# Shaping a minibinder against phosphoheptose isomerase

The binder covers a surface of bacterial phosphoheptose isomerase made of short helices, their neighbouring loops and the C-terminal tail. This surface mixes hydrophobic side chains, charged groups and exposed backbone. The binder, 66 residues long, meets it with two helices and a connecting loop.

Target sequence: MSASPQDLLREAETRLERLTADAQNGALDAAIDLLVTALRDGGVIQAFGTGHSEAFAMEIAGRAGGLIPTNRIALRDIVLHGERPADVLTGSLEREPWVVDELMAVSPVTENDVFVIASNSGVNGSIVGVALWAKEHGHKVIAVTSLEHTARVEPKHPSGKRLSEIADVVIDNLAPYGDSTLQVTETISAGAISSITAAFIAQLLTLGVARTLAEAGEVPPMYISANIPGGDEHNAALEARYLDRLRRGA

Starting binder: MSLQDRLDKKLAKARKEYRKYKKKMGRSPFFSPDPNNKKMQKLWRKYQFWADLVLAYLYLKRFLFS

Co-folded model of the target and the binder:
Amino acid sequence: MSASPQDLLREAETRLERLTADAQNGALDAAIDLLVTALRDGGVIQAFGTGHSEAFAMEIAGRAGGLIPTNRIALRDIVLHGERPADVLTGSLEREPWVVDELMAVSPVTENDVFVIASNSGVNGSIVGVALWAKEHGHKVIAVTSLEHTARVEPKHPSGKRLSEIADVVIDNLAPYGDSTLQVTETISAGAISSITAAFIAQLLTLGVARTLAEAGEVPPMYISANIPGGDEHNAALEARYLDRLRRGA
Amino acid sequence: MSLQDRLDKKLAKARKEYRKYKKKMGRSPFFSPDPNNKKMQKLWRKYQFWADLVLAYLYLKRFLFS
């Protein structure tokens, strides 16, 4: 059998081992420094992704074992926090540059925030548009993207730029062109890897920030599980320190 | 009026009610509630309830009619 569960495990293991070794050799230090600087300046990490890359934003923002000063930006915000009717939320919305001004008008961004943006292709109008908006408003941008994939697709934003050309720091998610790692037949592939590697990168960044703060004698502002005794009280006390900086919910 | 339109209006009303209370309490309307303010949290939960329903129905409708 040419595409076994063991084959998928090997594809994931190889990439996670490479990401780990790269991180231990300092490859994520620039990104971690941007995140730590923003937090020390009183900023919040603004995480954005569309489609399957929205999972990356969920791994950064508002979870147990994650940093408290984080927000998730999502295209649905123009409906849930804005004035658009729900029917605007089509599969093609992520391609539309016009969405950016409306999205950012309802996004909980403050002056010292840093952006982390995930997109495998890095070319959709909303992805590129949010990155450009962030840069134009003085925010640093960290990109999580497939360098192999983005290099092989055409830019789709009117600027002619892709996410990797805008960001201050680019992290390769090690996904191949088309994301699939396993050939099932001569024409059909499977074993999409980018969400697995992006989730690992999210945890490496979170860990790196927490370690950097702890080694400097600071207390990292981390969620703990709501399901352990005292967890809700701990998390509420820390969230109260970030009043008017955080947004949770759908 | 469609069901989606009615849900959108329920959401808008709950959002407005939450934001009005946030403003009355001297807080920014765009952020989550103070975890130590029970009324603010109750209004937020109502707002999020309608937000969840708006999304759930949108996706169900598109599944059934796509």

All structures and binding effects described here are inferred by computation rather than observed. Every replacement is in the binder, and each mutant is built from and compared with the baseline, the best design so far.

## Helix 2 and the target's Arg76 to Leu89 stretch

The first mutant is Lys38Pro/Gln41Arg/Leu58Phe. Of these helix 2 residues, only Leu58 has steady contacts, resting against target Ala86 and Leu89. Predicted affinity turns out about the same, so the baseline stays. Pro38 and Arg41 make no steady contact. Phe58 also reaches target Asp87 and binder Trp44 meets target Arg247, but binder Asp8 loses its hydrogen bond to target Ala86. The gains and loss may cancel.

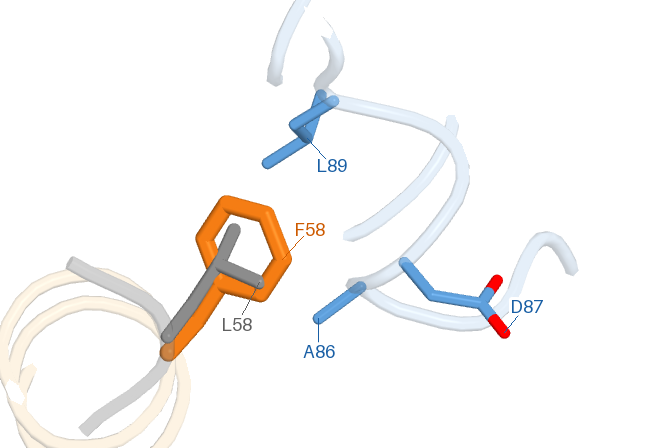
Leu58Phe beside target Ala86, Asp87 and Leu89, with the old side chain gray, the new one orange and target residues blue. Dashes in these pictures mark polar contacts in a single prediction; some don't hold up in repeat predictions, and the text doesn't count them.

Arg19Lys/Arg27Glu/Leu55Phe alters all three binder segments. Arg19 hydrogen-bonds to the backbone of target His81, Arg27 touches target Leu243 and forms a salt bridge with Asp244, and Leu55 lies against target Arg76 and Leu80. With these replacements, the binder is expected to bind far worse, and no reliable placement emerges. Charge repulsion between Glu27 and target Asp244 is one plausible cause.

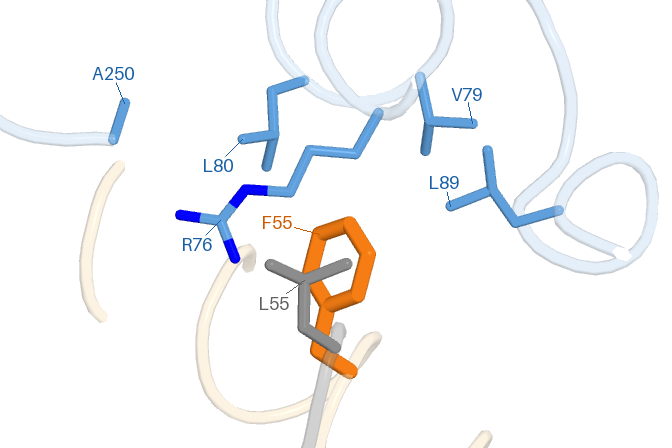
Leu55Phe among target Arg76, Val79, Leu80 and Leu89.

Gln41Arg/Leu58His again changes the noncontacting Gln41 and the leucine beside target Ala86 and Leu89. The model says this strengthens the interface, and the mutant becomes the baseline. His58 packs against target Ala86, Asp87 and Leu89 and hydrogen-bonds to the backbones of Ala86 and Leu89. Arg41 stays out of contact, and the Trp44 gain and Asp8 loss recur. A ring with polar nitrogens probably suits this exposed backbone, although no mutant tests His58 alone.

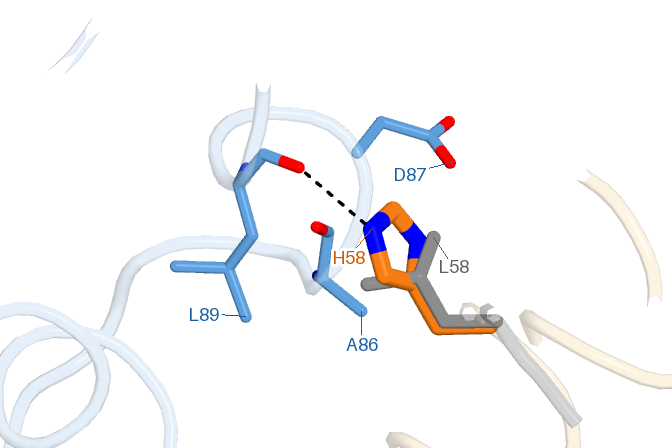
Leu58His beside target Ala86, Asp87 and Leu89.

In Ser28Thr/Leu55Ile, the original loop serine grazes target Asp244, while the leucine contacts target Arg76 and Leu80. Computed affinity comes out lower. Ile55 keeps both partners and Thr28 hydrogen-bonds to Asp244, but binder Arg27 loses its salt bridge there, and binder Phe30 loses its backbone hydrogen bond to target Arg247. The new bond may come at the expense of a better loop arrangement.

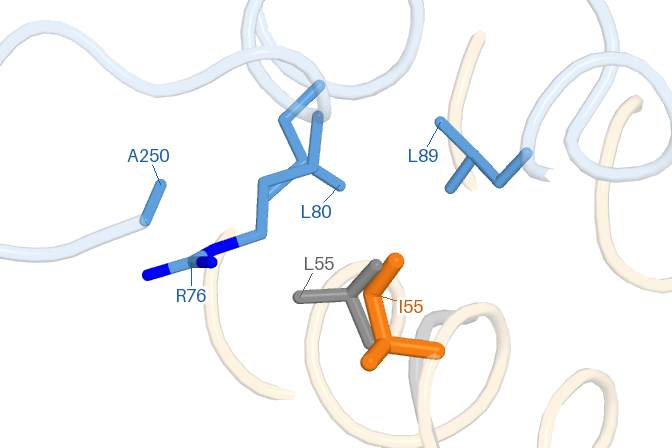
Leu55Ile near target Arg76, Leu80 and Leu89.

## The loop, the target's tail and the flanking contacts

Phe31Met/Leu55Asn/Tyr59Leu replaces a loop ring nestled against target Pro108, Asp244, Arg245 and Leu246, the leucine on target Arg76 and Leu80, and a tyrosine brushing target Leu89. This binder is predicted to bind far worse. Met31 misses Leu246, Asn55 only skims Arg76, and Leu59 has no steady partner. Thinner hydrophobic packing at two sites is the likely cost.

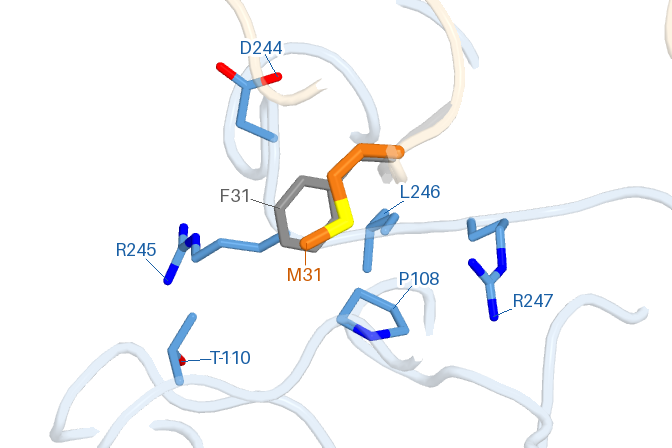
Phe31Met near target Pro108 and Asp244 through Arg247.

Next comes Arg27Glu/Asn36Ser/Tyr47Lys. Arg27 pairs with target Asp244, Asn36 lightly touches target Ala240, and Tyr47 hydrogen-bonds to target His81 and the Leu80 backbone. The modelled interface is greatly weakened, with no dependable bound structure. Both Glu27 mutants share this result, consistent with charge repulsion, but losing Tyr47's bonds could matter as much.

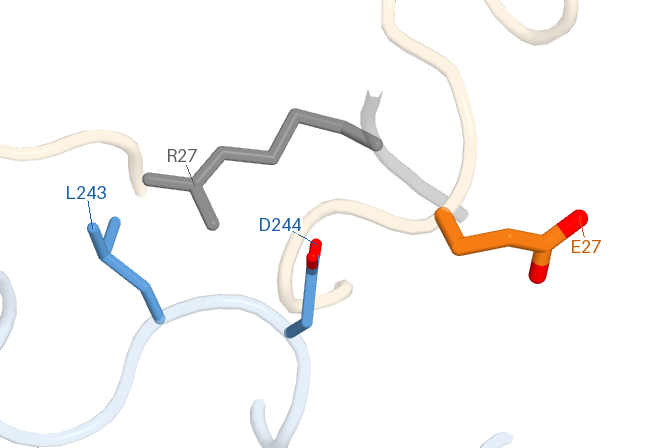
Arg27Glu beside target Leu243 and Asp244, with the mutant overlaid on the baseline's pose.

Lys22Ala/His58Phe changes a helix 1 lysine salt-bridged to target Asp244 and the histidine bonded to the backbones of target Ala86 and Leu89. Predicted affinity is far lower. Ala22 loses contact, and Phe58 keeps the packing without the hydrogen bonds. A new salt bridge from binder Arg19 to target Glu83 evidently does not compensate for weakening two separate polar anchors.

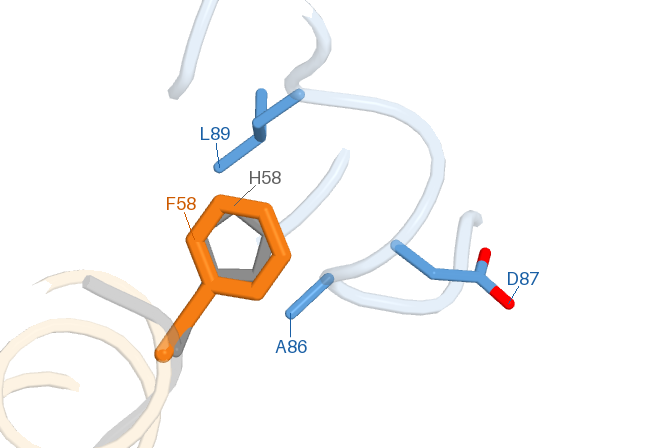
His58Phe beside target Ala86, Asp87 and Leu89.

Arg19Asn/Phe31Ile/Ser32Met affects the arginine bonded to target His81, the ring between target Pro108 and the tail, and a serine bonded to the backbones of target Leu246 and Arg248. If these replacements are made, the binder is expected to bind worse. Asn19 makes no steady contact, and Ile31 retains only target Asp244 and Arg245. Met32 keeps the backbone bond to Leu246 but merely packs against Arg248. Binder Lys22 also loses its salt bridge, suggesting a looser hold on the tail.

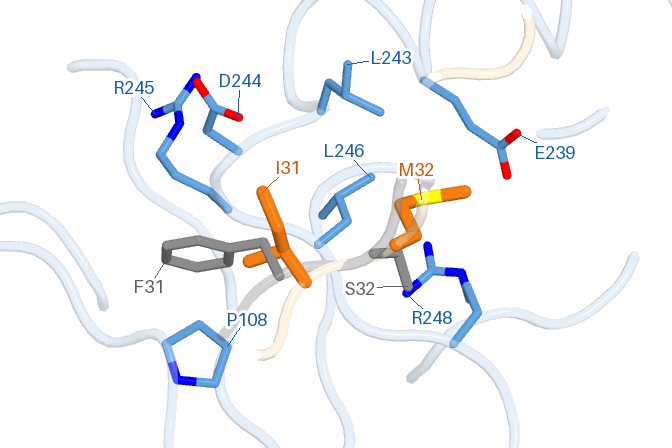
Phe31Ile and Ser32Met near target Pro108, Asp244, Arg245, Leu246 and Arg248.

Ser32Tyr/Trp44Gln changes the same serine and the helix 2 tryptophan lying against target Arg247. The model says the pair weakens the interface. Tyr32 touches target Arg248 but loses both of serine's hydrogen bonds, and Gln44 has no steady partner. The Arg27 salt bridge and Phe30 backbone bond also disappear. A bulky ring at position 32 may keep the two backbones apart.

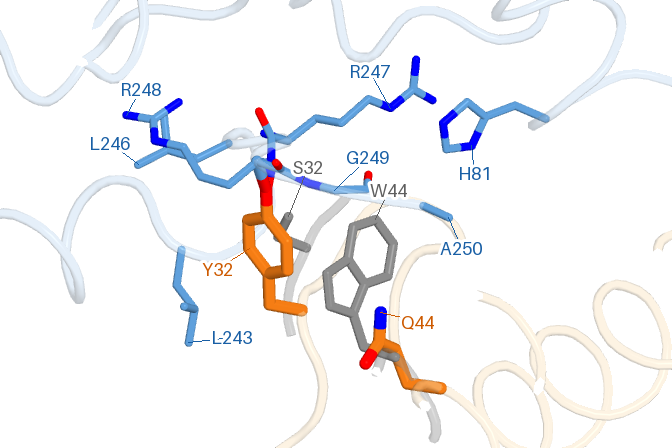
Ser32Tyr and Trp44Gln near target His81, Leu246, Arg247 and Arg248.

Arg27Asn/Phe31Leu/His58Thr replaces the residues that hold target Asp244, the patch around target Pro108 and Leu246, and the backbones of target Ala86 and Leu89. Computed affinity falls steeply, and the binder finds no convincing position. Smaller side chains probably weaken all three sites, but their shares cannot be separated.

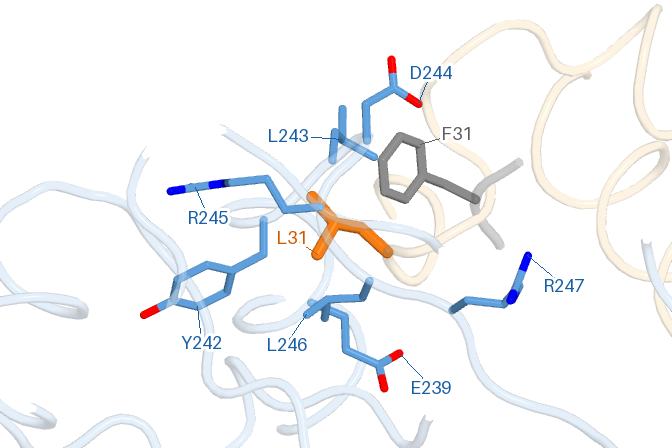
Phe31Leu near target Leu243 through Arg247, with the mutant overlaid on the baseline's pose.

## Helix 1 and the contacts around target Leu80

Asp8Tyr changes one helix 1 residue, which in the baseline only grazes target Pro85 and Ala86. With it, the binder is predicted to bind worse. Tyr8 brushes target Val79, Gly82, Glu83 and Arg84 without packing firmly. These contacts do not explain the decline, though the large ring may fit this edge poorly.

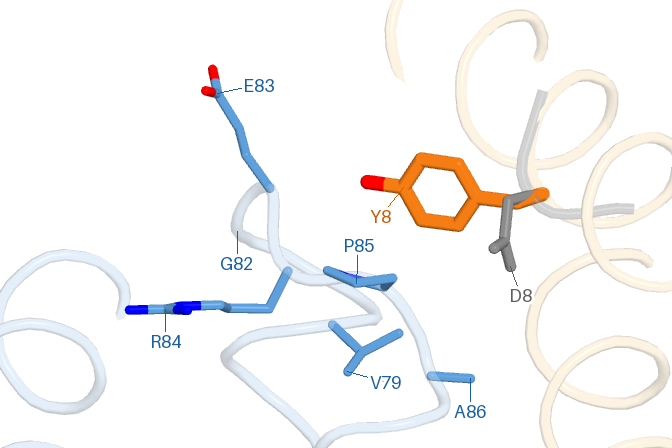
Asp8Tyr near target Val79 and Gly82 through Ala86.

In Lys22Arg/Phe30Leu/Gln48Arg, the original lysine pairs with target Asp244, the phenylalanine touches target Val106 and bonds through its backbone to target Arg247, and the glutamine hydrogen-bonds to the target Ala250 backbone. The modelled interface is stronger, and all three replacements enter the baseline. Arg22 preserves the salt bridge, while Leu30 keeps its predecessor's contacts and adds target Pro108. Arg48 only skims target Gly249 and Ala250, and binder Arg27 loses some packing. Leucine may fit the hydrophobic patch better, but no replacement can take sole credit.

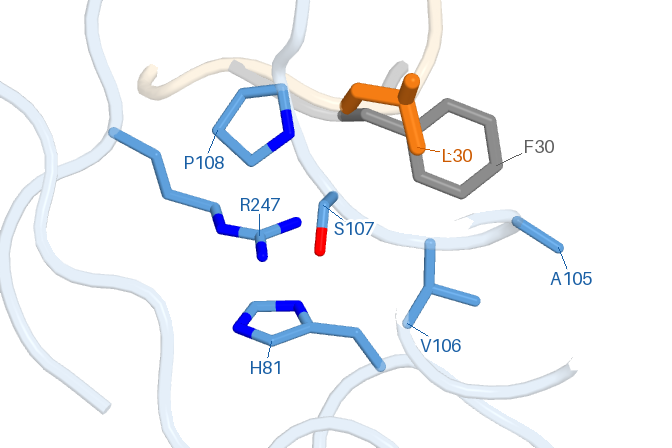
Phe30Leu near target Val106, Pro108 and Arg247.

Gln4Glu/Arg15Glu makes two helix 1 residues acidic. Gln4 hardly reaches target Ala86. Arg15 hydrogen-bonds to the backbones of target Val79, Leu80 and Gly82, rests on His81 and forms a salt bridge with Glu83. Predicted affinity turns out far lower, and no trustworthy complex forms. Glutamate cannot donate those bonds and would repel Glu83, making position 15 the likelier cause.

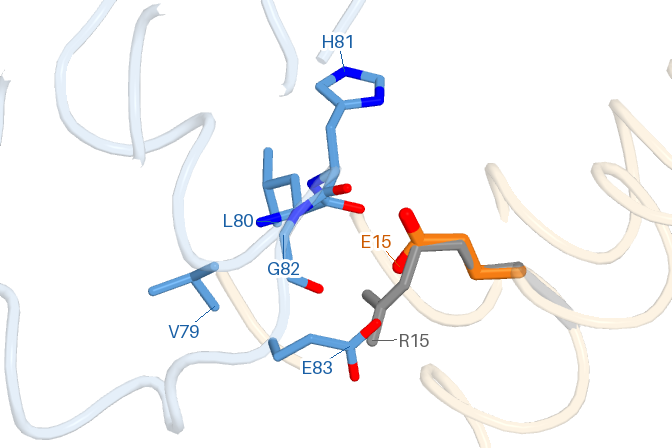
Arg15Glu beside target Val79 through Glu83, with the mutant overlaid on the baseline's pose.

Arg15Val/Ala51Tyr/Arg62Leu changes that same arginine, a helix 2 alanine just touching target Leu80, and an arginine bonded to the target Leu89 backbone. This binder is expected to bind far worse. Val15 only brushes target Leu80 and His81, and Leu62 loses contact. Tyr51 packs against target Leu80 and Ala250, but this apparently cannot make up for the lost hydrogen bonds.

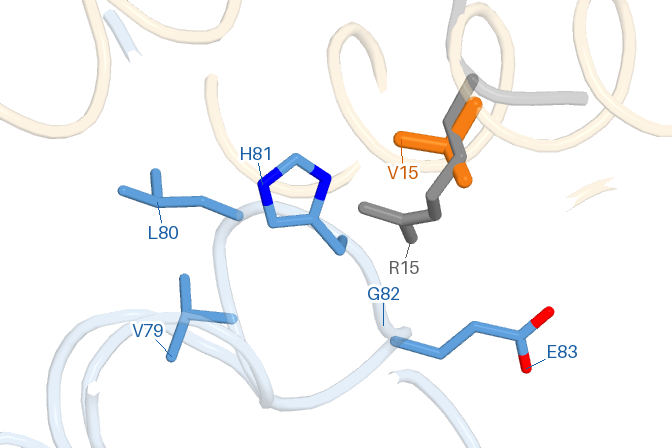
Arg15Val beside target Val79 through Glu83.

Ala51Gly removes the methyl group that grazes target Leu80. The model says this strengthens the interface, and the mutant becomes the baseline. Gly51 still only grazes Leu80. Binder His58 regains a hydrogen bond to the target Ala86 backbone, while binder Leu11 loses its packing on Leu80. Glycine usually destabilizes helices, but here it may let helix 2 settle more favorably; the contacts alone do not establish why.

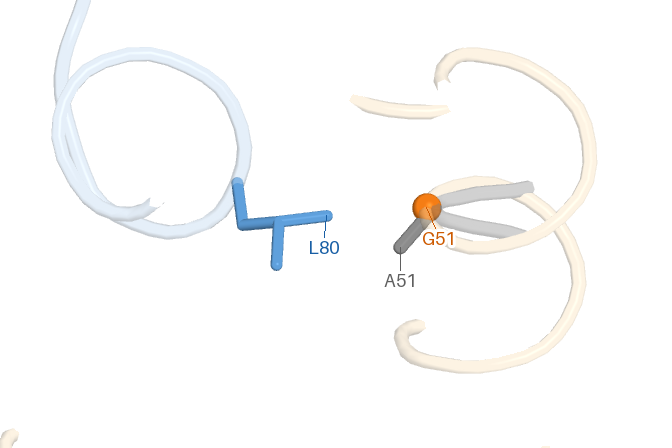
Ala51Gly beside target Leu80.

## The assembled interface

The best design carries Lys22Arg/Phe30Leu/Gln41Arg/Gln48Arg/Ala51Gly/Leu58His. It is predicted to bind far better than the starting binder, through a confidently modelled interface.

Final binder: MSLQDRLDKKLAKARKEYRKYRKKMGRSPLFSPDPNNKKMRKLWRKYRFWGDLVLAYHYLKRFLFS

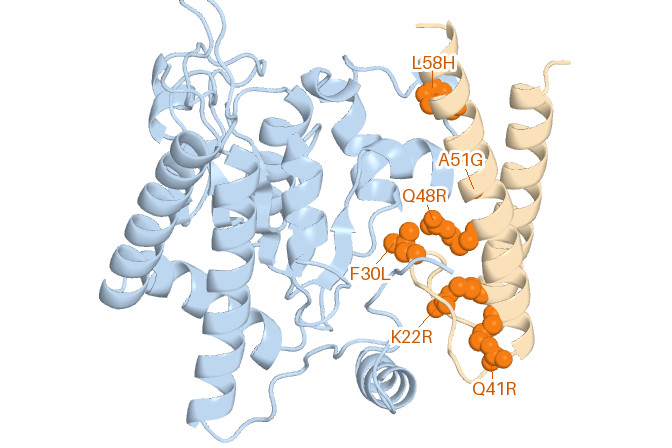
The final complex, with the target pale blue, the binder pale orange and side chains that differ from the start as orange spheres.

The predictions favor hydrogen-bonding side chains along the target's exposed backbone from Val79 to Leu89: binder Arg15, Arg19, Tyr47, His58 and Arg62. Target Leu80 is suited by leucine at binder position 55 and glycine at 51.

At the tail, they favor positive charges at binder positions 22 and 27, facing target Asp244. Binder Leu30 and Phe31 supply hydrophobic packing around target Pro108, Trp44 covers target Arg247, and the small, polar Ser32 bonds to the tail's backbone.

The models argue against acids at binder positions 15 and 27, smaller side chains at 31, bulky ones at 8 and 32, and trading backbone hydrogen bonds for packing alone. Only the replacements at 8 and 51 are tested singly, so the other preferences remain inferences from combined changes.